# Mutating a nanobody against an Enterococcus head-tail connector protein

The starting design was a 124-residue nanobody (VHH) modelled against a mostly helical site on an Enterococcus head-tail connector protein. All structures and binding effects here are computed predictions, not experimental measurements.

Target sequence: MTIEELKNYLRIDTKSDDSLLEMLRLSAEAYILGAVDNQEQAKLDARFKLAVALLVGSWYESRSNESASTSEIPFGVQSIITQLRGV

Starting nanobody: QVQLVESGGGLVQAGGSLTLSCVASGRTSSNYTMGWFRQAPGKEREFVAAIYWGFDFPNYADSVKGRFTISRDDAKNTVYLQMNSLKPEETAVYYCAAADRIATGPGADSFDYWGQGTQVTVSS

Residues are numbered sequentially along each chain, not by an antibody scheme. In CDR2, Y52, F55 and F57 gathered around the target's L50. In CDR3, I102 lay against target Y9, L50 and L54, with a backbone-to-backbone hydrogen bond to Y9, while D100 formed a salt bridge with target R11 and T104 hydrogen-bonded to target E61. The nanobody's F47, N59 and P106 surrounded target F75.

Every mutation below was in the nanobody, and each mutant was built on and compared with the current lead, initially this design.

## F57Y

F57Y was predicted to improve binding. In CDR2, tyrosine kept phenylalanine's contacts with target R47, L50, I80 and Q83 and added a hydrogen bond to Q83. The hydroxyl probably helped by reaching a polar partner without sacrificing ring packing. This mutant became the current lead.

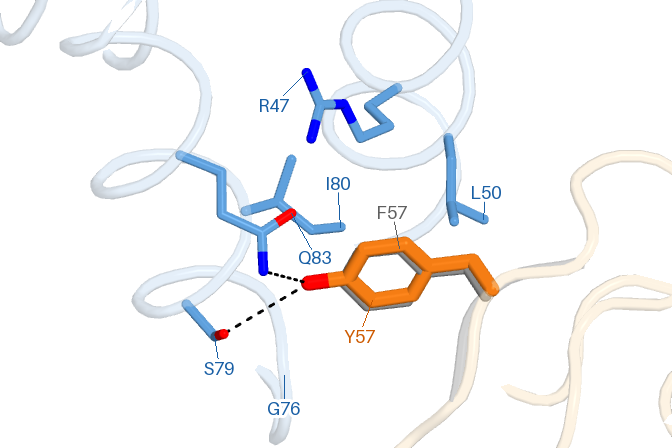
F57Y near target R47, L50, I80 and Q83, with the old side chain gray, the new one orange and target residues blue. Throughout, dashed lines are the polar contacts of just the one model drawn; the text follows the consensus of the predictions, so the two can differ.

## F55I+Y57F

F55I+Y57F came out far behind in the prediction and had no reliable binding pose. F55 had touched target Y9, A46, K49 and L50. Since Y57F merely restored the starting residue, suspicion fell on F55I, whose shorter, branched side chain may have failed to cover that patch.

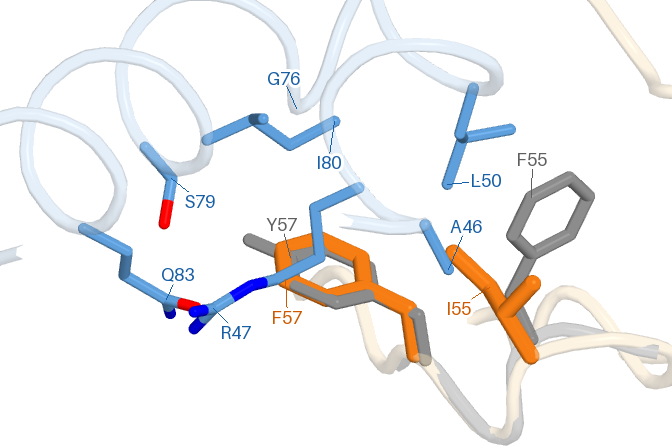
F55I+Y57F beside target A46, R47, L50, I80 and Q83.

## Y32Q+D100E

With Y32Q+D100E, predicted binding was improved. In CDR1, Y32 had lacked a steady contact, whereas Q32 hydrogen-bonded to the target's N8 backbone and rested on Y9, which nanobody N31 no longer touched. In CDR3, D100 had only a backbone hydrogen bond to target R11 in the current lead; the longer E100 packed against R11 and formed a salt bridge. Either change could have helped, and both were carried forward.

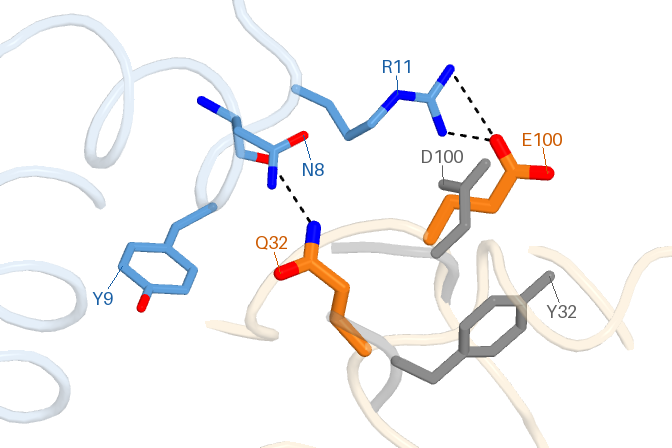
Y32Q+D100E with target N8, Y9 and R11.

## Q32K

Q32K was predicted to be very harmful. Glutamine had engaged target N8 and Y9, but with lysine the complex could not be placed with confidence. A positive charge may be unwelcome near target R11, though no dependable contacts were available to support that idea.

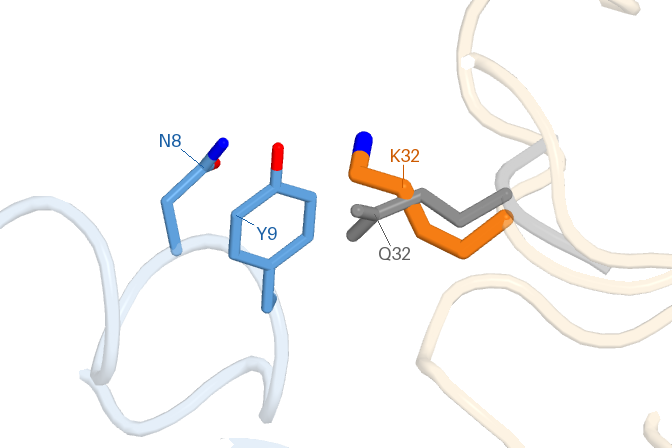
Q32K next to target N8 and Y9.

## N59M+R101Y

Predicted affinity decreased with N59M+R101Y. In CDR2, methionine extended position 59's reach from target F75 to G76 and I80. In CDR3, Y101 still lay against target L10 and R11 but lacked the salt bridge R101 had made with E61 in the current lead. The Q32 hydrogen bond and T104's contact with target L54 also disappeared. These losses may have outweighed the added packing.

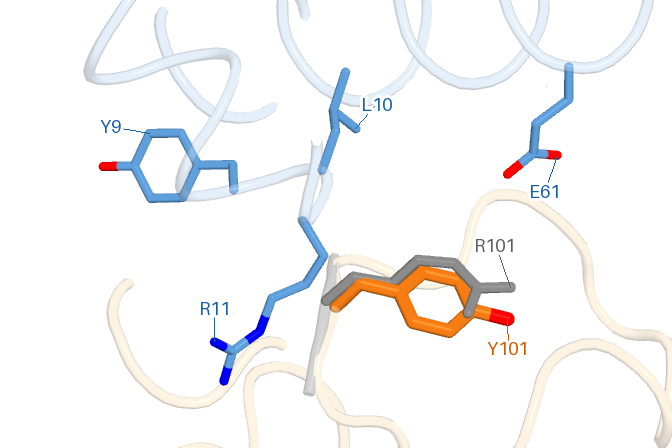
R101Y among target Y9, L10, R11 and E61.

## I102V+A103I

I102V+A103I was predicted to impair binding severely, leaving no trustworthy pose. I102 had sat against target Y9, L50 and L54, while A103 only grazed L54 and F75. Valine might have left a gap, or the added bulk at 103 might have displaced CDR3; the pair could not distinguish these explanations.

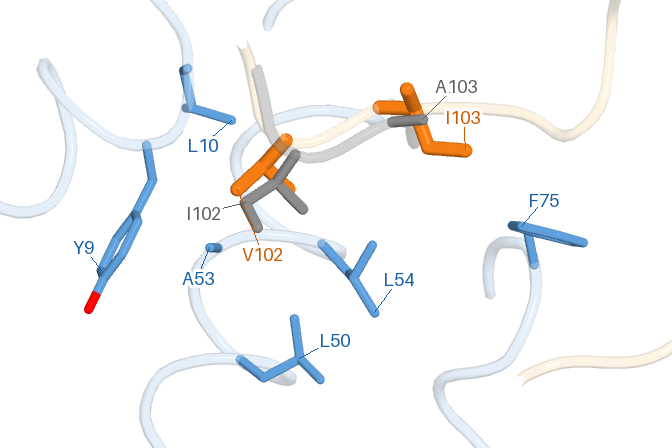
I102V+A103I laid onto the earlier design's pose, with target Y9, L50, L54 and F75.

## G54E+I102L

G54E+I102L came out ahead in the prediction. The CDR2 glycine had made no stable contact, but E54 packed against target Y9 and hydrogen-bonded to it. L102 preserved isoleucine's packing and backbone hydrogen bond. Meanwhile, Q32 lost its bond to target N8, and F55 its contact with A46. The gain could have come from the new Y9 interaction, leucine's different branching, or both. The pair entered the current lead.

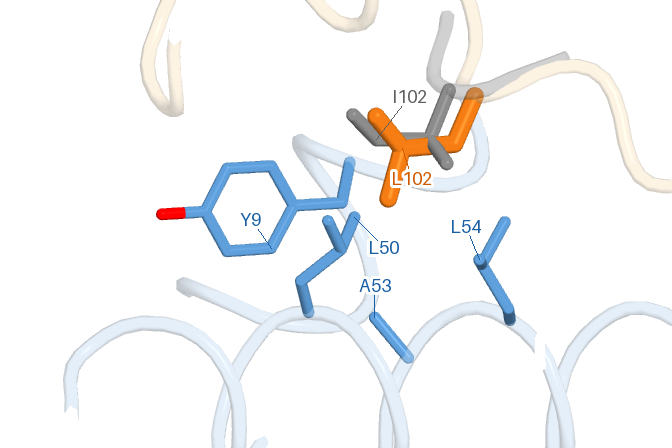
I102L against target Y9, L50, A53 and L54.

## G107T

G107T left predicted binding essentially unchanged. Neither residue at this CDR3 position consistently touched the target, which probably explained the indifference. The current lead kept glycine.

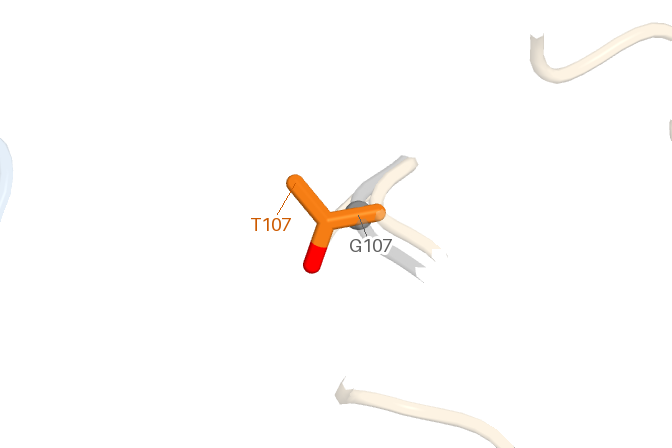
G107T, with no target residue close enough to be drawn.

## P58T+G105R

For P58T+G105R, predicted binding was reduced. Position 58 in CDR2 had no steady target contact before or after. G105 had only brushed target F75, whereas R105 formed a salt bridge with E61 and a hydrogen bond to S71; nanobody Y52 also reached F75. These gains did not explain the decline, but removing proline may have loosened CDR2.

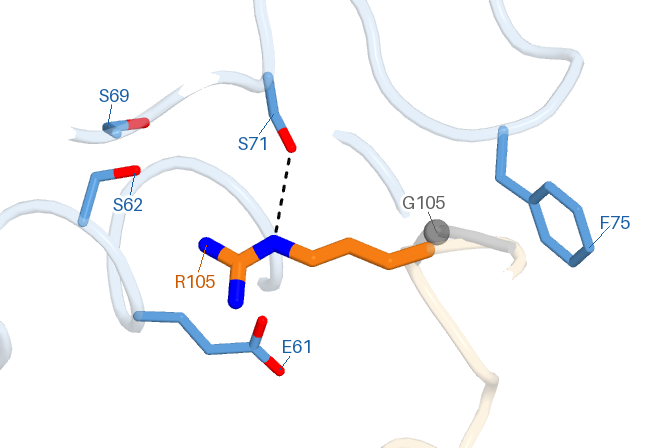
G105R near target E61, S71 and F75.

## N59F+R101W

N59F+R101W came out behind in the prediction. F59 touched target F75, as asparagine had. W101 added target Y9 to its L10 and R11 contacts but gave up the E61 salt bridge. Packing also weakened between E100 and target R11, and between T104 and target L54. An aromatic ring again seemed a poor trade for arginine's charge, although position 59 had changed both times.

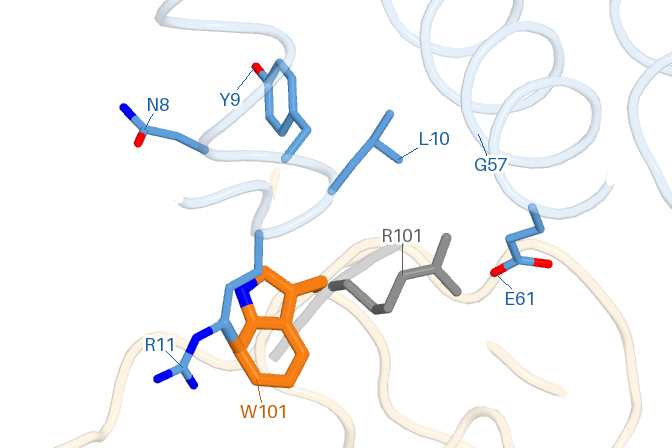
R101W alongside target Y9, L10, R11 and E61.

## F55N+G105E

Predicted affinity decreased sharply with F55N+G105E, and no convincing pose emerged. Small, polar asparagine replaced the ring that had covered target Y9, K49 and L50. Glutamate, in place of a glycine that scarcely met the target, may also have been repelled by target E61. Either could have been responsible.

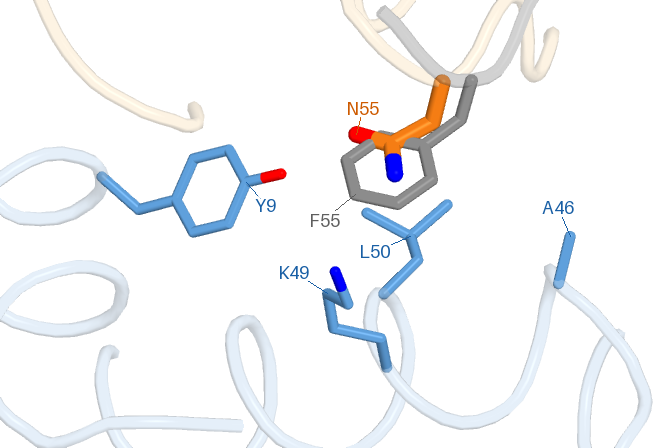
F55N with target Y9, A46, K49 and L50.

## R101I+P106R

R101I+P106R was predicted to impair binding greatly. I101 retained contact with target L10 and R11 but could not pair with E61, while R106 touched target F75 as proline had. Nanobody S30 gained a backbone hydrogen bond to target R11, and L102 lost contact with target L54. The missing salt bridge was a plausible cause, as was placing a flexible, charged residue against F75.

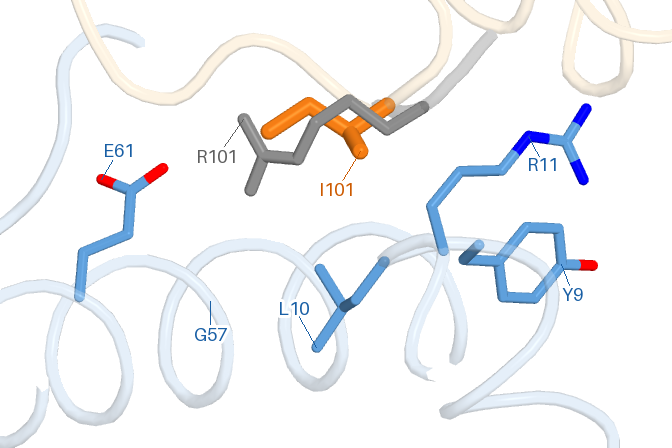
R101I beside target L10, R11 and E61.

## Y57R

Y57R fell far behind in the prediction. Arginine still touched target L50 and hydrogen-bonded to S79 and Q83, but it lost tyrosine's packing on R47, I80 and Q83 and brought a positive charge close to R47. F55 also lost target K49. Repulsion and poorer packing probably outweighed the extra hydrogen bond.

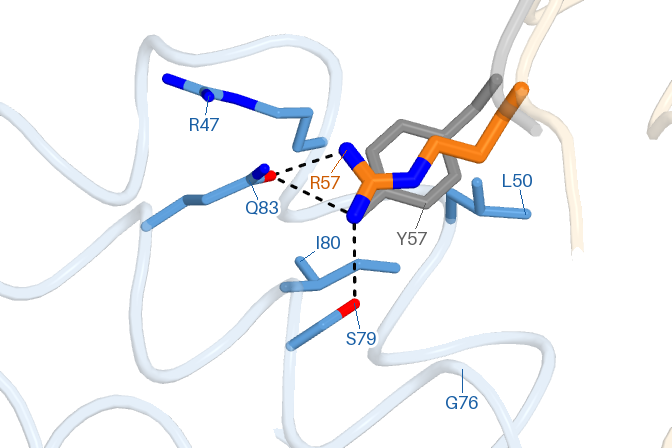
Y57R among target R47, L50, S79, I80 and Q83.

## P106F+G107T

P106F+G107T was predicted to be harmless but offered no clear gain. Phenylalanine took over proline's contact with target F75, T107 stayed uninvolved, and L102 lost contact with target L54. Proline thus appeared replaceable by another nonpolar residue, but neither mutation was kept.

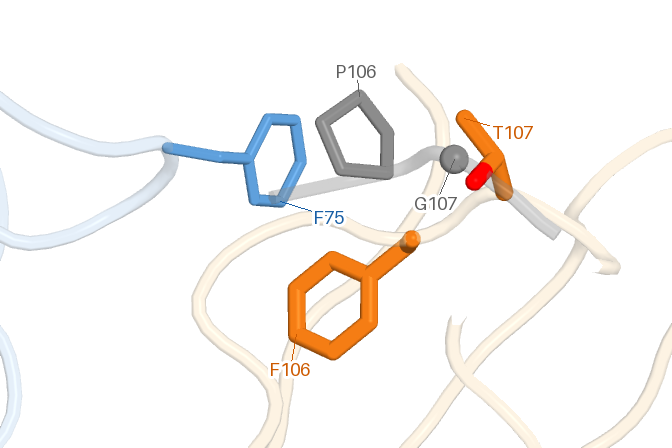
P106F+G107T with target F75.

## G105R

With G105R alone, predicted binding was about the same. Arginine only skimmed target S58, E61, S62, E72 and F75, without the salt bridge seen in P58T+G105R. This suggested that the earlier decline came from P58T or the combination. The current lead was retained.

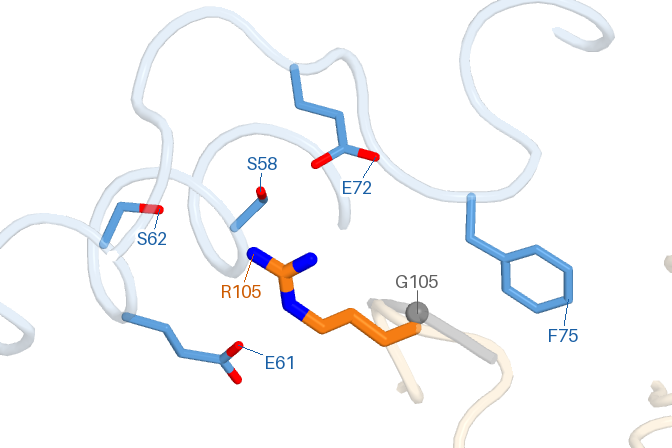
G105R near target S58, E61, S62, E72 and F75.

## L102F

L102F was predicted to be strongly harmful. Phenylalanine kept leucine's backbone hydrogen bond and its packing on target Y9, L50 and L54, and added A53. Q32 and F55 regained target N8 and A46, respectively, while T104 lost target L54. The contacts did not account for so large a drop; the ring may have been too bulky for this spot.

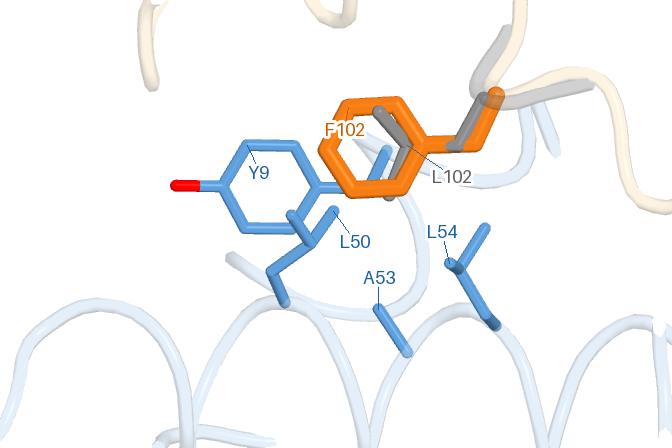
L102F against target Y9, L50, A53 and L54.

## The resulting design

The best design carried Y32Q+G54E+F57Y+D100E+I102L. It came out far ahead of the start in the prediction, with a confidently modelled interface.

Final nanobody: QVQLVESGGGLVQAGGSLTLSCVASGRTSSNQTMGWFRQAPGKEREFVAAIYWEFDYPNYADSVKGRFTISRDDAKNTVYLQMNSLKPEETAVYYCAAAERLATGPGADSFDYWGQGTQVTVSS

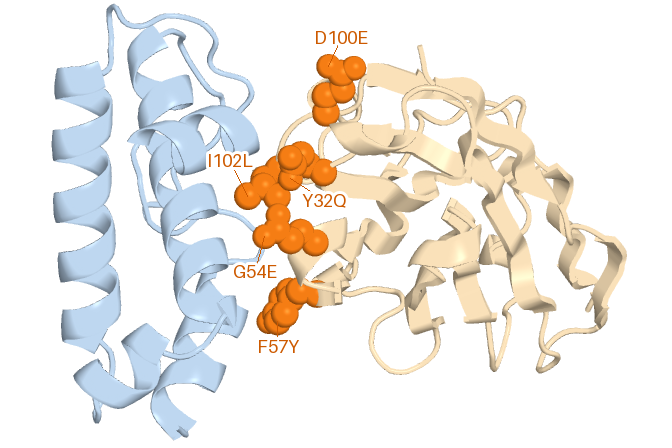
The final complex, with the target pale blue, the nanobody pale orange and side chains that differ from the start as orange spheres.

## What this target wants

The predictions favored a hydrophobic core over target Y9, L50 and L54, built from nanobody Y52, F55 and a medium-sized aliphatic residue at 102, whose backbone hydrogen-bonded to Y9. Position 57 did best with tyrosine, which combined ring packing with a hydrogen bond to target Q83. Nanobody F47, N59 and a nonpolar residue at 106 covered target F75.

Around that core, the favored design placed Q32 and E54 against target Y9, E100 opposite target R11, and R101 and T104 at target E61. The support for Q32, E54, E100 and L102 came mainly from paired mutations, so their individual shares remained uncertain.

The predictions argued against lysine at 32, arginine at 57 and phenylalanine at 102. Mutants that gave up F55 or R101 also consistently fell behind, though each carried a second change. Arginine at 105 and threonine at 107 offered no advantage. Throughout, suitable shape and charge appeared to matter more than simply adding contacts.